Student: The target is an acyl carrier protein from a candidate division KSB1 bacterium, possibly one domain of it: MNKKESASMTNDIITEVKEVIGSSVKTGIAPENMPDDLRLAGDSLDSMAVTSLVLGLEEHFGFTFDDEDLSAEAFETVATLSQLVEKKLNGVHA
The starting binder is an antibody Fv, with a heavy chain (HC) and a light chain (LC): VH: QVKLVQSGAEVKKPGASVKVSCKASGYTSTFYAFAWVRQAPGQGLEWIGEILPMFDKPNYAQKFQGRATMTADTSTSTVYMELSSLRSEDTAVYYCARDEVRSGGDGVWGQGTTVTVSS VL: DIQMTQSPSSLSASVGDRVTITCQASQDIYIYLNWYQQKPGKAPKLLIYYADKLQSGVPSRFSGSGSGTDYTFTISSLQPEDIATYYCQQLYSFPRTFGGGTKVEIK

Here is the predicted structure of the unmutated complex.
Amino acid sequence: MNKKESASMTNDIITEVKEVIGSSVKTGIAPENMPDDLRLAGDSLDSMAVTSLVLGLEEHFGFTFDDEDLSAEAFETVATLSQLVEKKLNGVHA
Amino acid sequence: QVKLVQSGAEVKKPGASVKVSCKASGYTSTFYAFAWVRQAPGQGLEWIGEILPMFDKPNYAQKFQGRATMTADTSTSTVYMELSSLRSEDTAVYYCARDEVRSGGDGVWGQGTTVTVSS
Amino acid sequence: DIQMTQSPSSLSASVGDRVTITCQASQDIYIYLNWYQQKPGKAPKLLIYYADKLQSGVPSRFSGSGSGTDYTFTISSLQPEDIATYYCQQLYSFPRTFGGGTKVEIK
Repeated sequence: MNKKESASMTNDIITEVKEVIGSSVKTGIAPENMPDDLRLAGDSLDSMAVTSLVLGLEEHFGFTFDDEDLSAEAFETVATLSQLVEKKLNGVHA
Repeated sequence: QVKLVQSGAEVKKPGASVKVSCKASGYTSTFYAFAWVRQAPGQGLEWIGEILPMFDKPNYAQKFQGRATMTADTSTSTVYMELSSLRSEDTAVYYCARDEVRSGGDGVWGQGTTVTVSS
Repeated sequence: DIQMTQSPSSLSASVGDRVTITCQASQDIYIYLNWYQQKPGKAPKLLIYYADKLQSGVPSRFSGSGSGTDYTFTISSLQPEDIATYYCQQLYSFPRTFGGGTKVEIK
């Protein structure tokens, strides 16, 4: 249960984040083909895309970002954004 | 709370350039976009463009493309708008405003900078 | 560019009257619309965001509604301090276009 469930939970989050990115941001890459290190910060994010992505993640995962969560570092890649989402999901009960 | 403080009034001749600054004080992050909006005397609001300092990514209205340059200095929490090849029609009050991501609108506005272009 | 047609350009009403201002977008803007109040010599102040959401600290007599291309701003009971010019702004696409404004006066 331990290692496999943890890896499965992390992979589920990354997969779901990729789906939300695909509906929110014009990347030119289907969600299932997005590498985990895909950079979001380059030409993909303008203020409209960022707004759509933040709202999409909040609705999909059922949490609200704090202002401190919203940073260039967190939104740099698919992986860093997924780590932020995982932190929010785990920290909701703290 | 965030406060936006803009640079002082400018008087310019036609053909010159002007650079207006907008300094954010209090709590803020580079994640938020900053818009520039102007208002000619007796006229409505006109959107010039915005910059997202986190990605150093400006977007300009087509009317200002090639004349407006927006930049950000994240170390000083200051954004700038430079308008070149000034004409008398550019006489206006120039506002900066910070867009909050979740609000989608400009929730905090600077006090405005009057730019007068006259010969 | 998305054109925002705001009506009327001006109006006069009595204290206590219901005031209605409309904005029509040249295409669907999917509720990405704000309403601002501007008093003479002052910067605009956000009142309503995303068509119908009241900004913090704004009196409840202000409200917004609409969808698609047609949006409405309402002051349920006009007060003397509501004398101002009101603007809509679409936020769906760049440039983020403003309506022409509505000057509200007390008769």
Where does the binder sit?

Tutor: On a greasy patch with an acidic rim. Target residues V50, V54, L55, L70 and F75 supply much of the grease, and D46, E58, D67 and E68 the negative charge. HC does most of the work: F31 in CDR-H1 covers the hydrophobic centre, F55 in CDR-H2 reaches A41 and L45, and R102 in CDR-H3 meets E58. LC adds Y50 on L55 and F94 on D46 and M48. Residues are numbered sequentially along each chain. Every structure and every outcome here is computed; nobody has made or tested any of these binders.

Student: Start with HC R102N. In CDR-H3, R102 forms a salt bridge with target E58, and its side chain hydrogen-bonds to the backbone of F65. What is the binding consequence of this substitution?

Tutor: Reduced binding is predicted, so the starting design remains the best design so far. The model finds no settled pose for the variant, so N102's contacts can't be read. Charge is a likely reason: asparagine is neutral and can't form a salt bridge with E58.

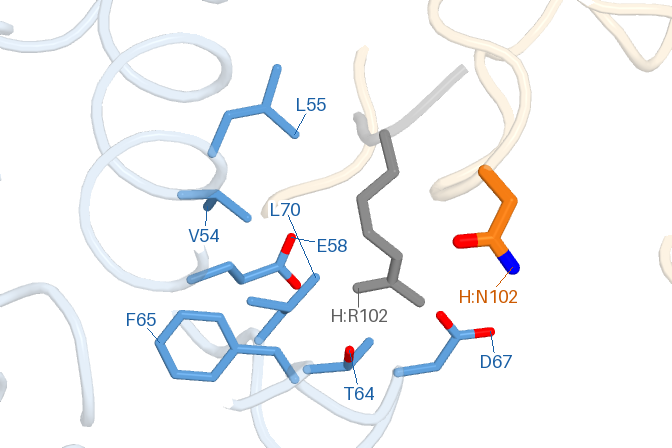
HC R102N near target E58 and F65, variant laid onto the earlier design's pose, with the old side chain gray, the new one orange and the target blue. Here and below, any dashes link polar atoms that lie close in one sampled model; a bond that most other predictions lack is treated as absent in the text.

Student: Next, HC E50M/LC R96Y. E50 in CDR-H2 and R96 in CDR-L3 each hydrogen-bond to target S47. Is this variant a worse binder than the best design so far?

Tutor: Yes, it is predicted to bind worse, and the best design stays put. Again the pose is too uncertain to show new contacts. Methionine's side chain is a poor substitute for glutamate's in hydrogen bonding to S47, which may contribute, but the pair doesn't reveal which substitution does the harm.

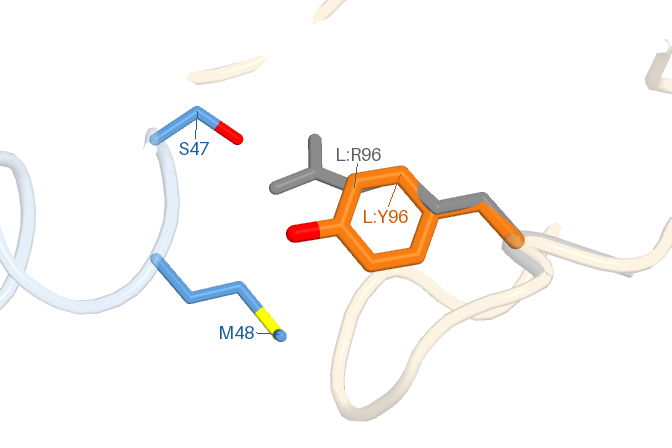
LC R96Y near target S47 and M48, with the variant laid onto the earlier design's pose.

Student: What about LC Y32N? Y32 in CDR-L1 only grazes target S52. Does complex formation change?

Tutor: It is predicted to be unaffected, and the substitution isn't carried forward. N32 makes no lasting contact with the target. The tyrosine was contributing little there, so there was probably little to lose.

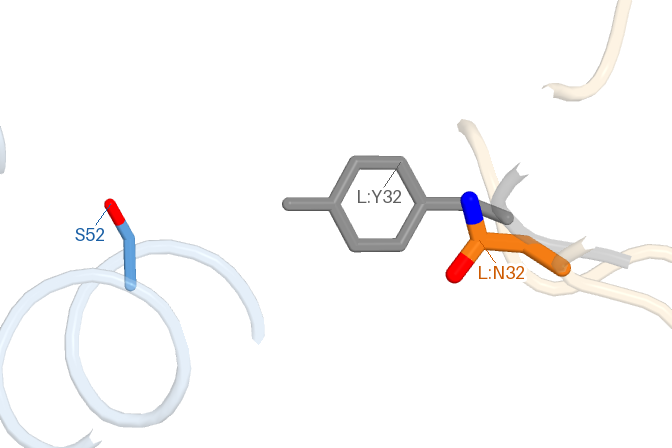
LC Y32N and target S52.

Student: Now HC F31W/R102W. F31 packs on V50, V54, L70, S71 and F75 of the target, while R102 has its E58 salt bridge and its bond to the F65 backbone. What happens to binding?

Tutor: Reduced binding is predicted, and the best design so far is unchanged. No reliable pose emerges, so neither tryptophan's contacts are known. W102, like N102 before it, lacks the positive charge that pairs with E58. That may be part of the reason, though F31W could also be at fault.

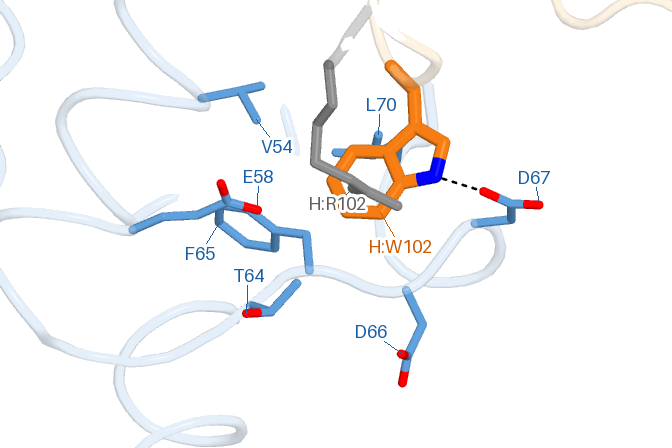
HC R102W among target residues including E58, F65 and D67.

Student: LC Y92V, then. Y92 in CDR-L3 just brushes target M48. Is this a worse binder than the best design so far?

Tutor: No, it is predicted to bind about the same, so the best design stays as it was. V92 brushes M48 just as lightly. Elsewhere, HC E50 gains a hydrogen bond to the backbone of S47, with no visible benefit to the prediction. This position seems to lie at the edge of the interface.

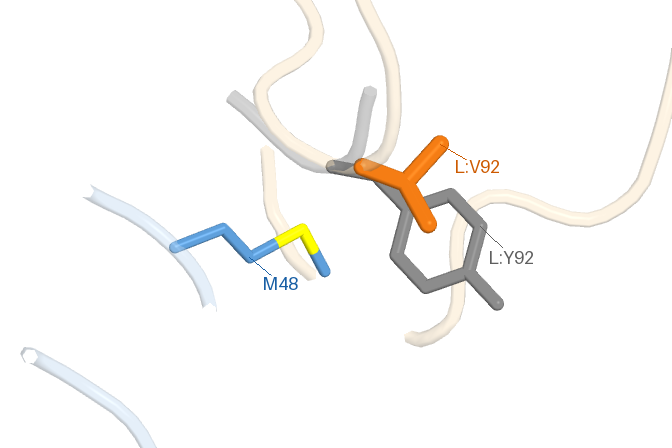
LC Y92V and target M48.

Student: Here is another pair at the earlier positions, HC F31M/R102K. F31 still covers the V50, V54, L70, S71 and F75 patch, and R102 still bridges to E58. What is the effect on complex formation?

Tutor: Complex formation is predicted to be favoured, and this variant becomes the best design so far, carrying M31 and K102 forward. M31 keeps V50, L70, S71 and F75 but gives up V54. K102 keeps the salt bridge with E58 and packs on L55, and the backbone of HC V101 now hydrogen-bonds to T51. Both new residues probably suit their places, one hydrophobic and one positively charged, but their shares can't be separated.

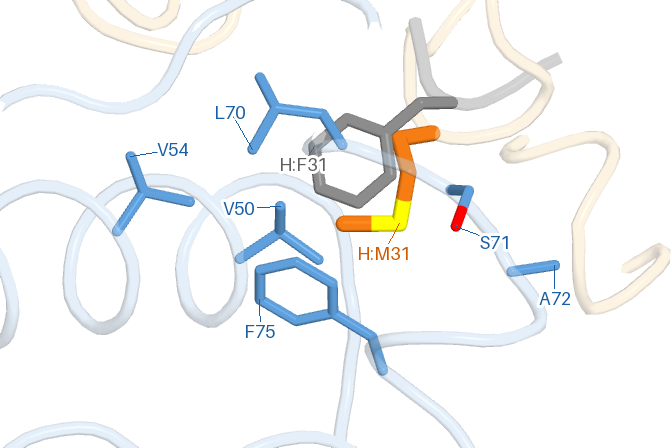
HC F31M against target V50, V54, L70, S71, A72 and F75.

Student: On that design, try HC L52Y/LC Y92V. L52 in CDR-H2 packs on target D46, and Y92 still only brushes M48. What is the binding consequence?

Tutor: Reduced binding is predicted, so M31 and K102 stay in place and neither new substitution is kept. The new contacts can't be read with confidence. Y92V alone was neutral on the starting design, which points suspicion at L52Y. Tyrosine is bulkier than leucine and may fit poorly, but the background has changed, so this is only an inference.

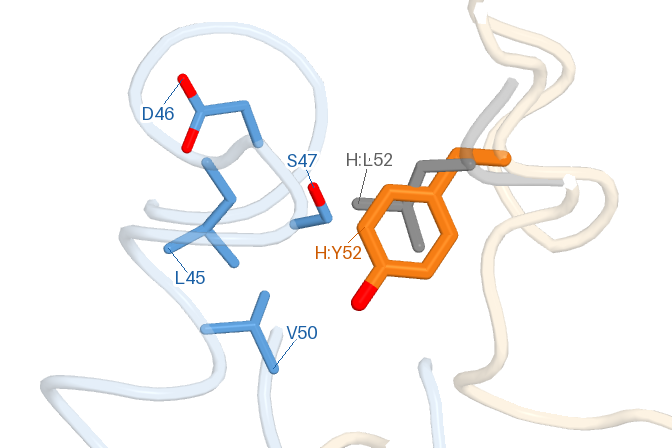
HC L52Y near target L45, D46, S47 and V50.

Student: HC L52Q/LC Y50D comes next. L52 packs on D46, and Y50 in CDR-L2 packs on target L55. Is this one worse than the best design so far?

Tutor: Yes, it is predicted to bind far worse, and the best design is retained. The model settles on no pose. Aspartate is small and charged, a poor replacement for an aromatic ring resting on L55, and that may explain some of the loss. How much belongs to L52Q is unknown.

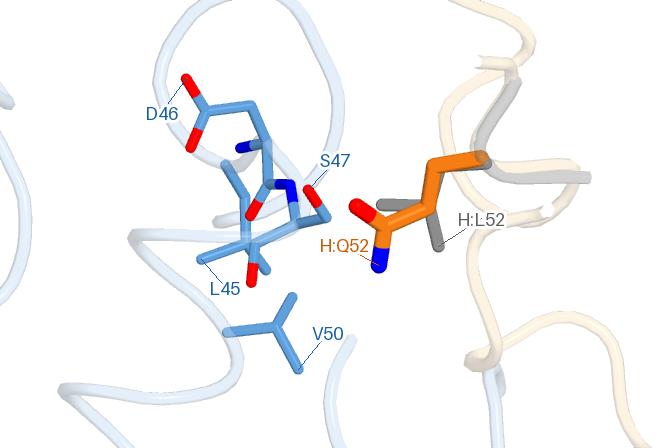
HC L52Q near target L45, D46, S47 and V50, with the variant laid onto the earlier design's pose.

Student: And LC Y50F/R96A? Y50 packs on L55, and R96 hydrogen-bonds to S47. How does complex formation fare?

Tutor: It is predicted to be unaffected, and neither substitution is carried forward. F50 still packs on L55, so the aromatic contact survives, while A96 merely skims M48. HC M31, M54 and F55 pick up A72, A41 and G42 respectively, but HC K57 loses its hydrogen bond to the backbone of D43. Since this pair gives up R96's bond to S47 without a predicted penalty, E50M looks the likelier culprit in the earlier E50M/R96Y variant.

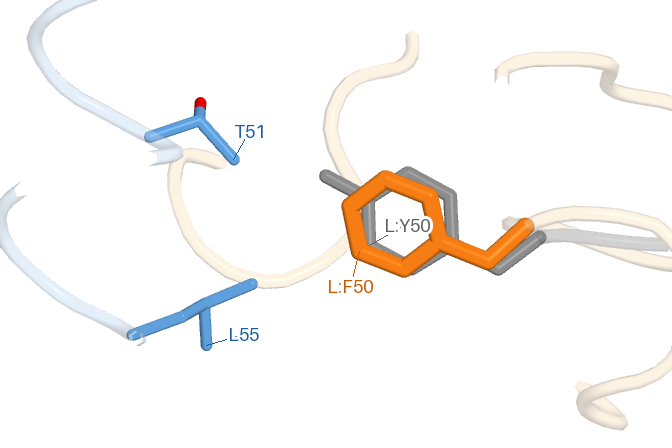
LC Y50F with target T51 and L55.

Student: Now HC K57R/V101S. K57 in CDR-H2 hydrogen-bonds through its side chain to the D43 backbone. V101 in CDR-H3 packs on V54 and L70, and its own backbone hydrogen-bonds to T51. What does this do to binding?

Tutor: Reduced binding is predicted, and the best design so far stands. The variant's pose is too unsure to list contacts. Serine is smaller and more polar than valine, so it probably packs less well against V54 and L70. K57R keeps the positive charge, but its own effect isn't isolated.

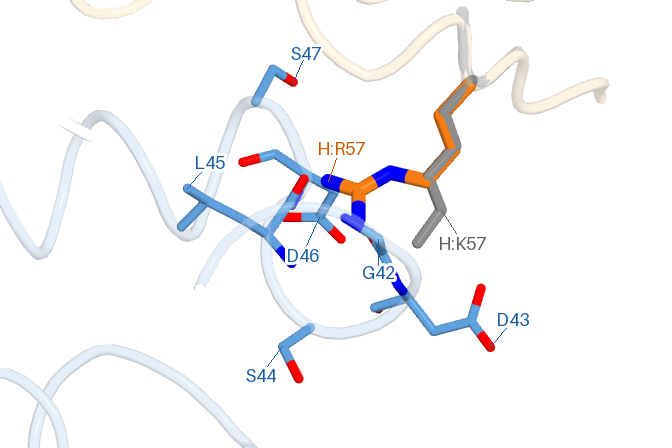
HC K57R near target residues G42 to S47, with the variant laid onto the earlier design's pose.

Student: Take HC K57N/LC R96K. K57 has that bond to the D43 backbone, and R96 hydrogen-bonds to S47. Is the result a worse binder than the best design so far?

Tutor: No, it is predicted to bind better, and it becomes the best design so far, with N57 and K96 now carried forward. N57 makes no steady contact with the target. K96 keeps the hydrogen bond to S47 and also packs on M48, an added contact that may help, though the pair doesn't prove it.

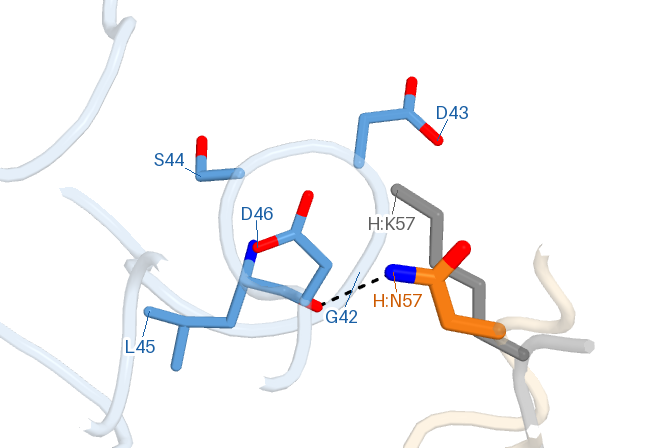
HC K57N near target residues G42 to D46.

Student: HC N57F/V101R, then. N57 has no steady contact, while V101 packs on V54 and L70 and holds T51 through its backbone. What is predicted for complex formation?

Tutor: Complex formation is predicted to be strongly disfavoured, so N57 and V101 remain. No dependable pose is available. Arginine puts a large, charged side chain where valine meets hydrophobic V54 and L70, a plausible source of trouble, but N57F may share the blame.

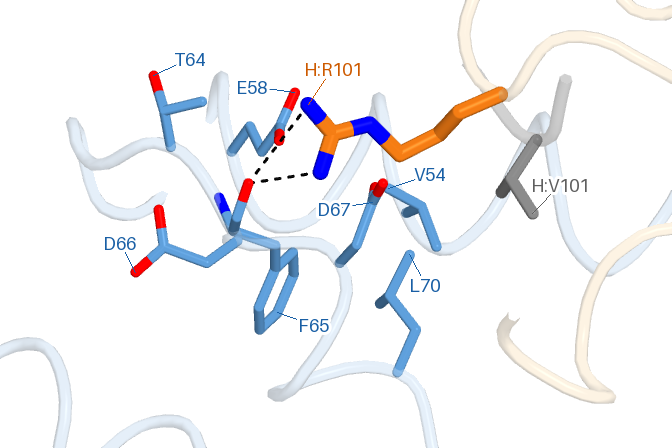
HC V101R among target residues including V54, E58, D67 and L70.

Student: What of LC L91T? L91 in CDR-L3 scarcely reaches target M48. What is the consequence for binding?

Tutor: Enhanced binding is predicted, and T91 joins the best design so far. T91 scarcely reaches M48 either. The one gain is on the other chain, where HC K102 now packs on F65. The contacts don't really explain the improvement.

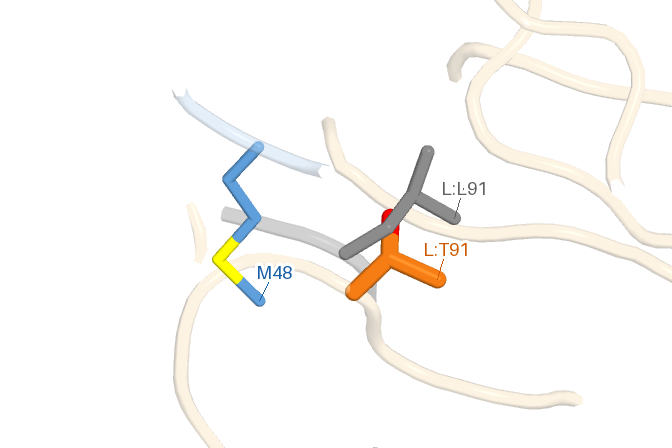
LC L91T and target M48.

Student: HC P53V next. P53 in CDR-H2 has no steady contact with the target. Is the variant a worse binder than the best design so far?

Tutor: Yes, it is predicted to bind worse, and P53 stays. V53 doesn't hold the target either. HC F55 gains L40, while HC Y32 loses its hydrogen bond to D67. Those changes don't clearly account for the result. It does show that a residue without contacts can still matter to the prediction.

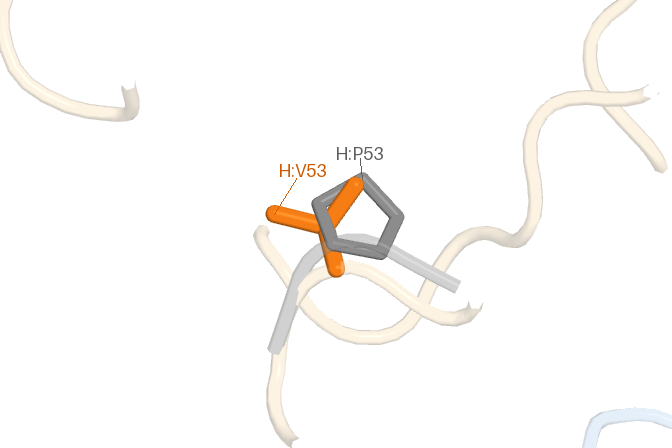
HC P53V, with no target residue close enough to be drawn.

Student: Consider HC Y27E/LC F94I. Y27 in CDR-H1 packed on D67 in the starting design but has no steady contact now. F94 packs on D46 and M48. How does complex formation respond?

Tutor: It is predicted to be strongly disfavoured, and the best design is unchanged. E27 makes no steady contact, and I94 keeps D46 but drops M48. HC S29 and Y32 lose their hydrogen bonds to the L70 backbone and D67, K102 no longer packs on V54, and E50 now packs on S47 with its like charge close to D46. Adding a negative residue near an acidic rim is a likely problem, but F94I can't be cleared.

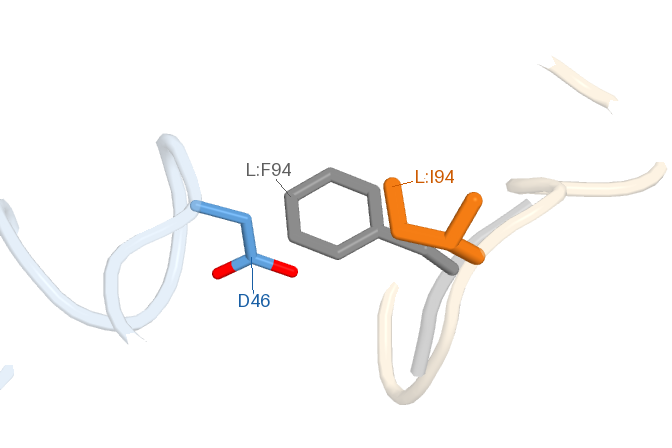
LC F94I near target D46, with the old binder laid onto the new pose.

Student: Now HC P58K/G104Q. P58 in CDR-H2 has no steady contact, and G104 in CDR-H3 barely meets target T51. What happens to binding?

Tutor: Enhanced binding is predicted, making this the best design so far, with K58 and Q104 carried forward. K58 still has no steady contact, but Q104 packs on M48 and T51. HC F55 adds L40 and V50, and N57 now hydrogen-bonds to the S44 backbone. Two contacts disappear: Y32's bond to D67 and K102's packing on F65. Glutamine offers a side chain where glycine has none, which probably helps, though P58K may contribute.

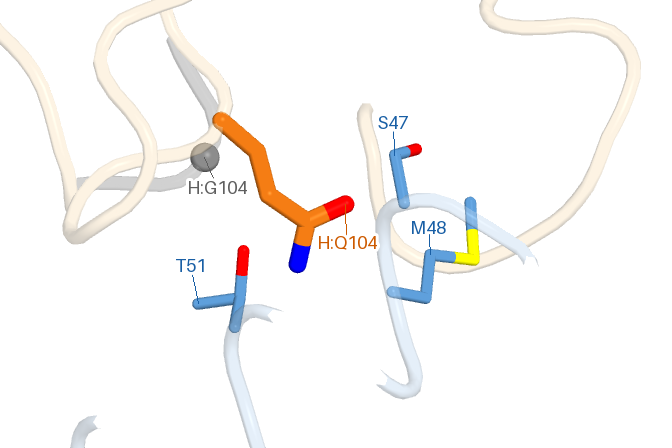
HC G104Q with target S47, M48 and T51.

Student: And HC E50S/LC F94Y? E50 hydrogen-bonds to S47, and F94 packs on D46 and M48. Is this worse than the best design so far?

Tutor: Yes, it is predicted to bind far worse, so E50 and F94 stay. Y94 keeps both D46 and M48, whereas S50 has no steady contact. LC Y50 gains L55, but HC F55 loses V50 and N57 loses S44 and L45. Serine's shorter, uncharged side chain is the likelier weakness, although the pair leaves F94Y in doubt.

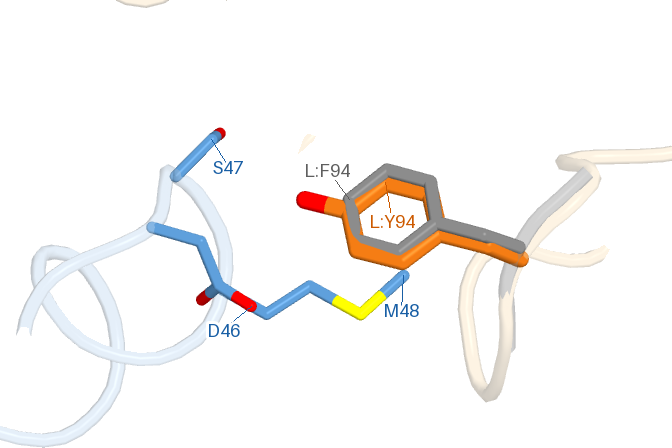
LC F94Y with target D46, S47 and M48.

Student: So which design is the overall best?

Tutor: The HC P58K/G104Q variant. Relative to the start it carries HC F31M, K57N, P58K, R102K and G104Q, and LC L91T and R96K. It is predicted to bind far better than the starting design, and its modelled interface is confident.
Final design, HC and LC: VH: QVKLVQSGAEVKKPGASVKVSCKASGYTSTMYAFAWVRQAPGQGLEWIGEILPMFDNKNYAQKFQGRATMTADTSTSTVYMELSSLRSEDTAVYYCARDEVKSQGDGVWGQGTTVTVSS VL: DIQMTQSPSSLSASVGDRVTITCQASQDIYIYLNWYQQKPGKAPKLLIYYADKLQSGVPSRFSGSGSGTDYTFTISSLQPEDIATYYCQQTYSFPKTFGGGTKVEIK

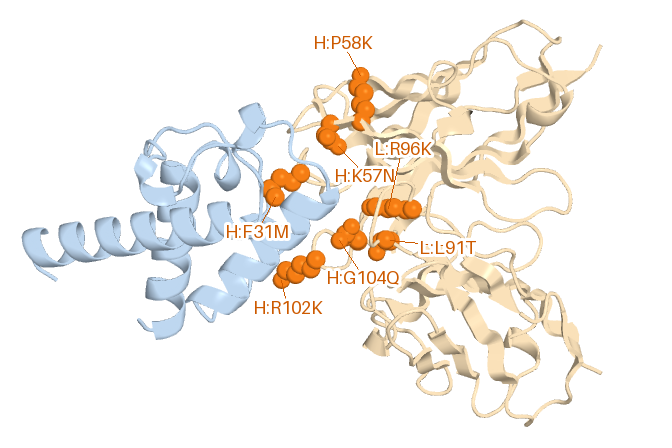
The whole final complex, with the target pale blue, the binder pale orange and the side chains that differ from the start as orange spheres.

Student: What does this target want from a binder?

Tutor: The predictions favor a hydrophobic core with a positive charge beside it. HC 102 wants a long, positive side chain for E58: arginine and lysine both make the salt bridge, asparagine alone weakens predicted binding, and tryptophan appears only in a losing pair. HC 31 accepts phenylalanine or methionine against L70 and F75. HC 101 favors valine, since serine and arginine both occur in losing pairs. HC F55 and M54 also cover the greasy surface, but no substitution tests them.

Around S47 and D46, keep HC E50, HC L52 and LC F94. Every replacement tried there sits in a losing pair, so the individual costs remain uncertain. LC 96 does well as lysine, though alanine is tolerated in one pair. LC 50 suits an aromatic ring on L55. HC Q104 looks useful beside M48 and T51, with its credit shared with K58.

Avoid new negative charges near the acidic rim, and polar or oversized residues against V54 and L70. Leave HC P53 alone, even though it touches nothing. LC 32 and 92 look forgiving, and LC 91 favors threonine for reasons the contacts don't show.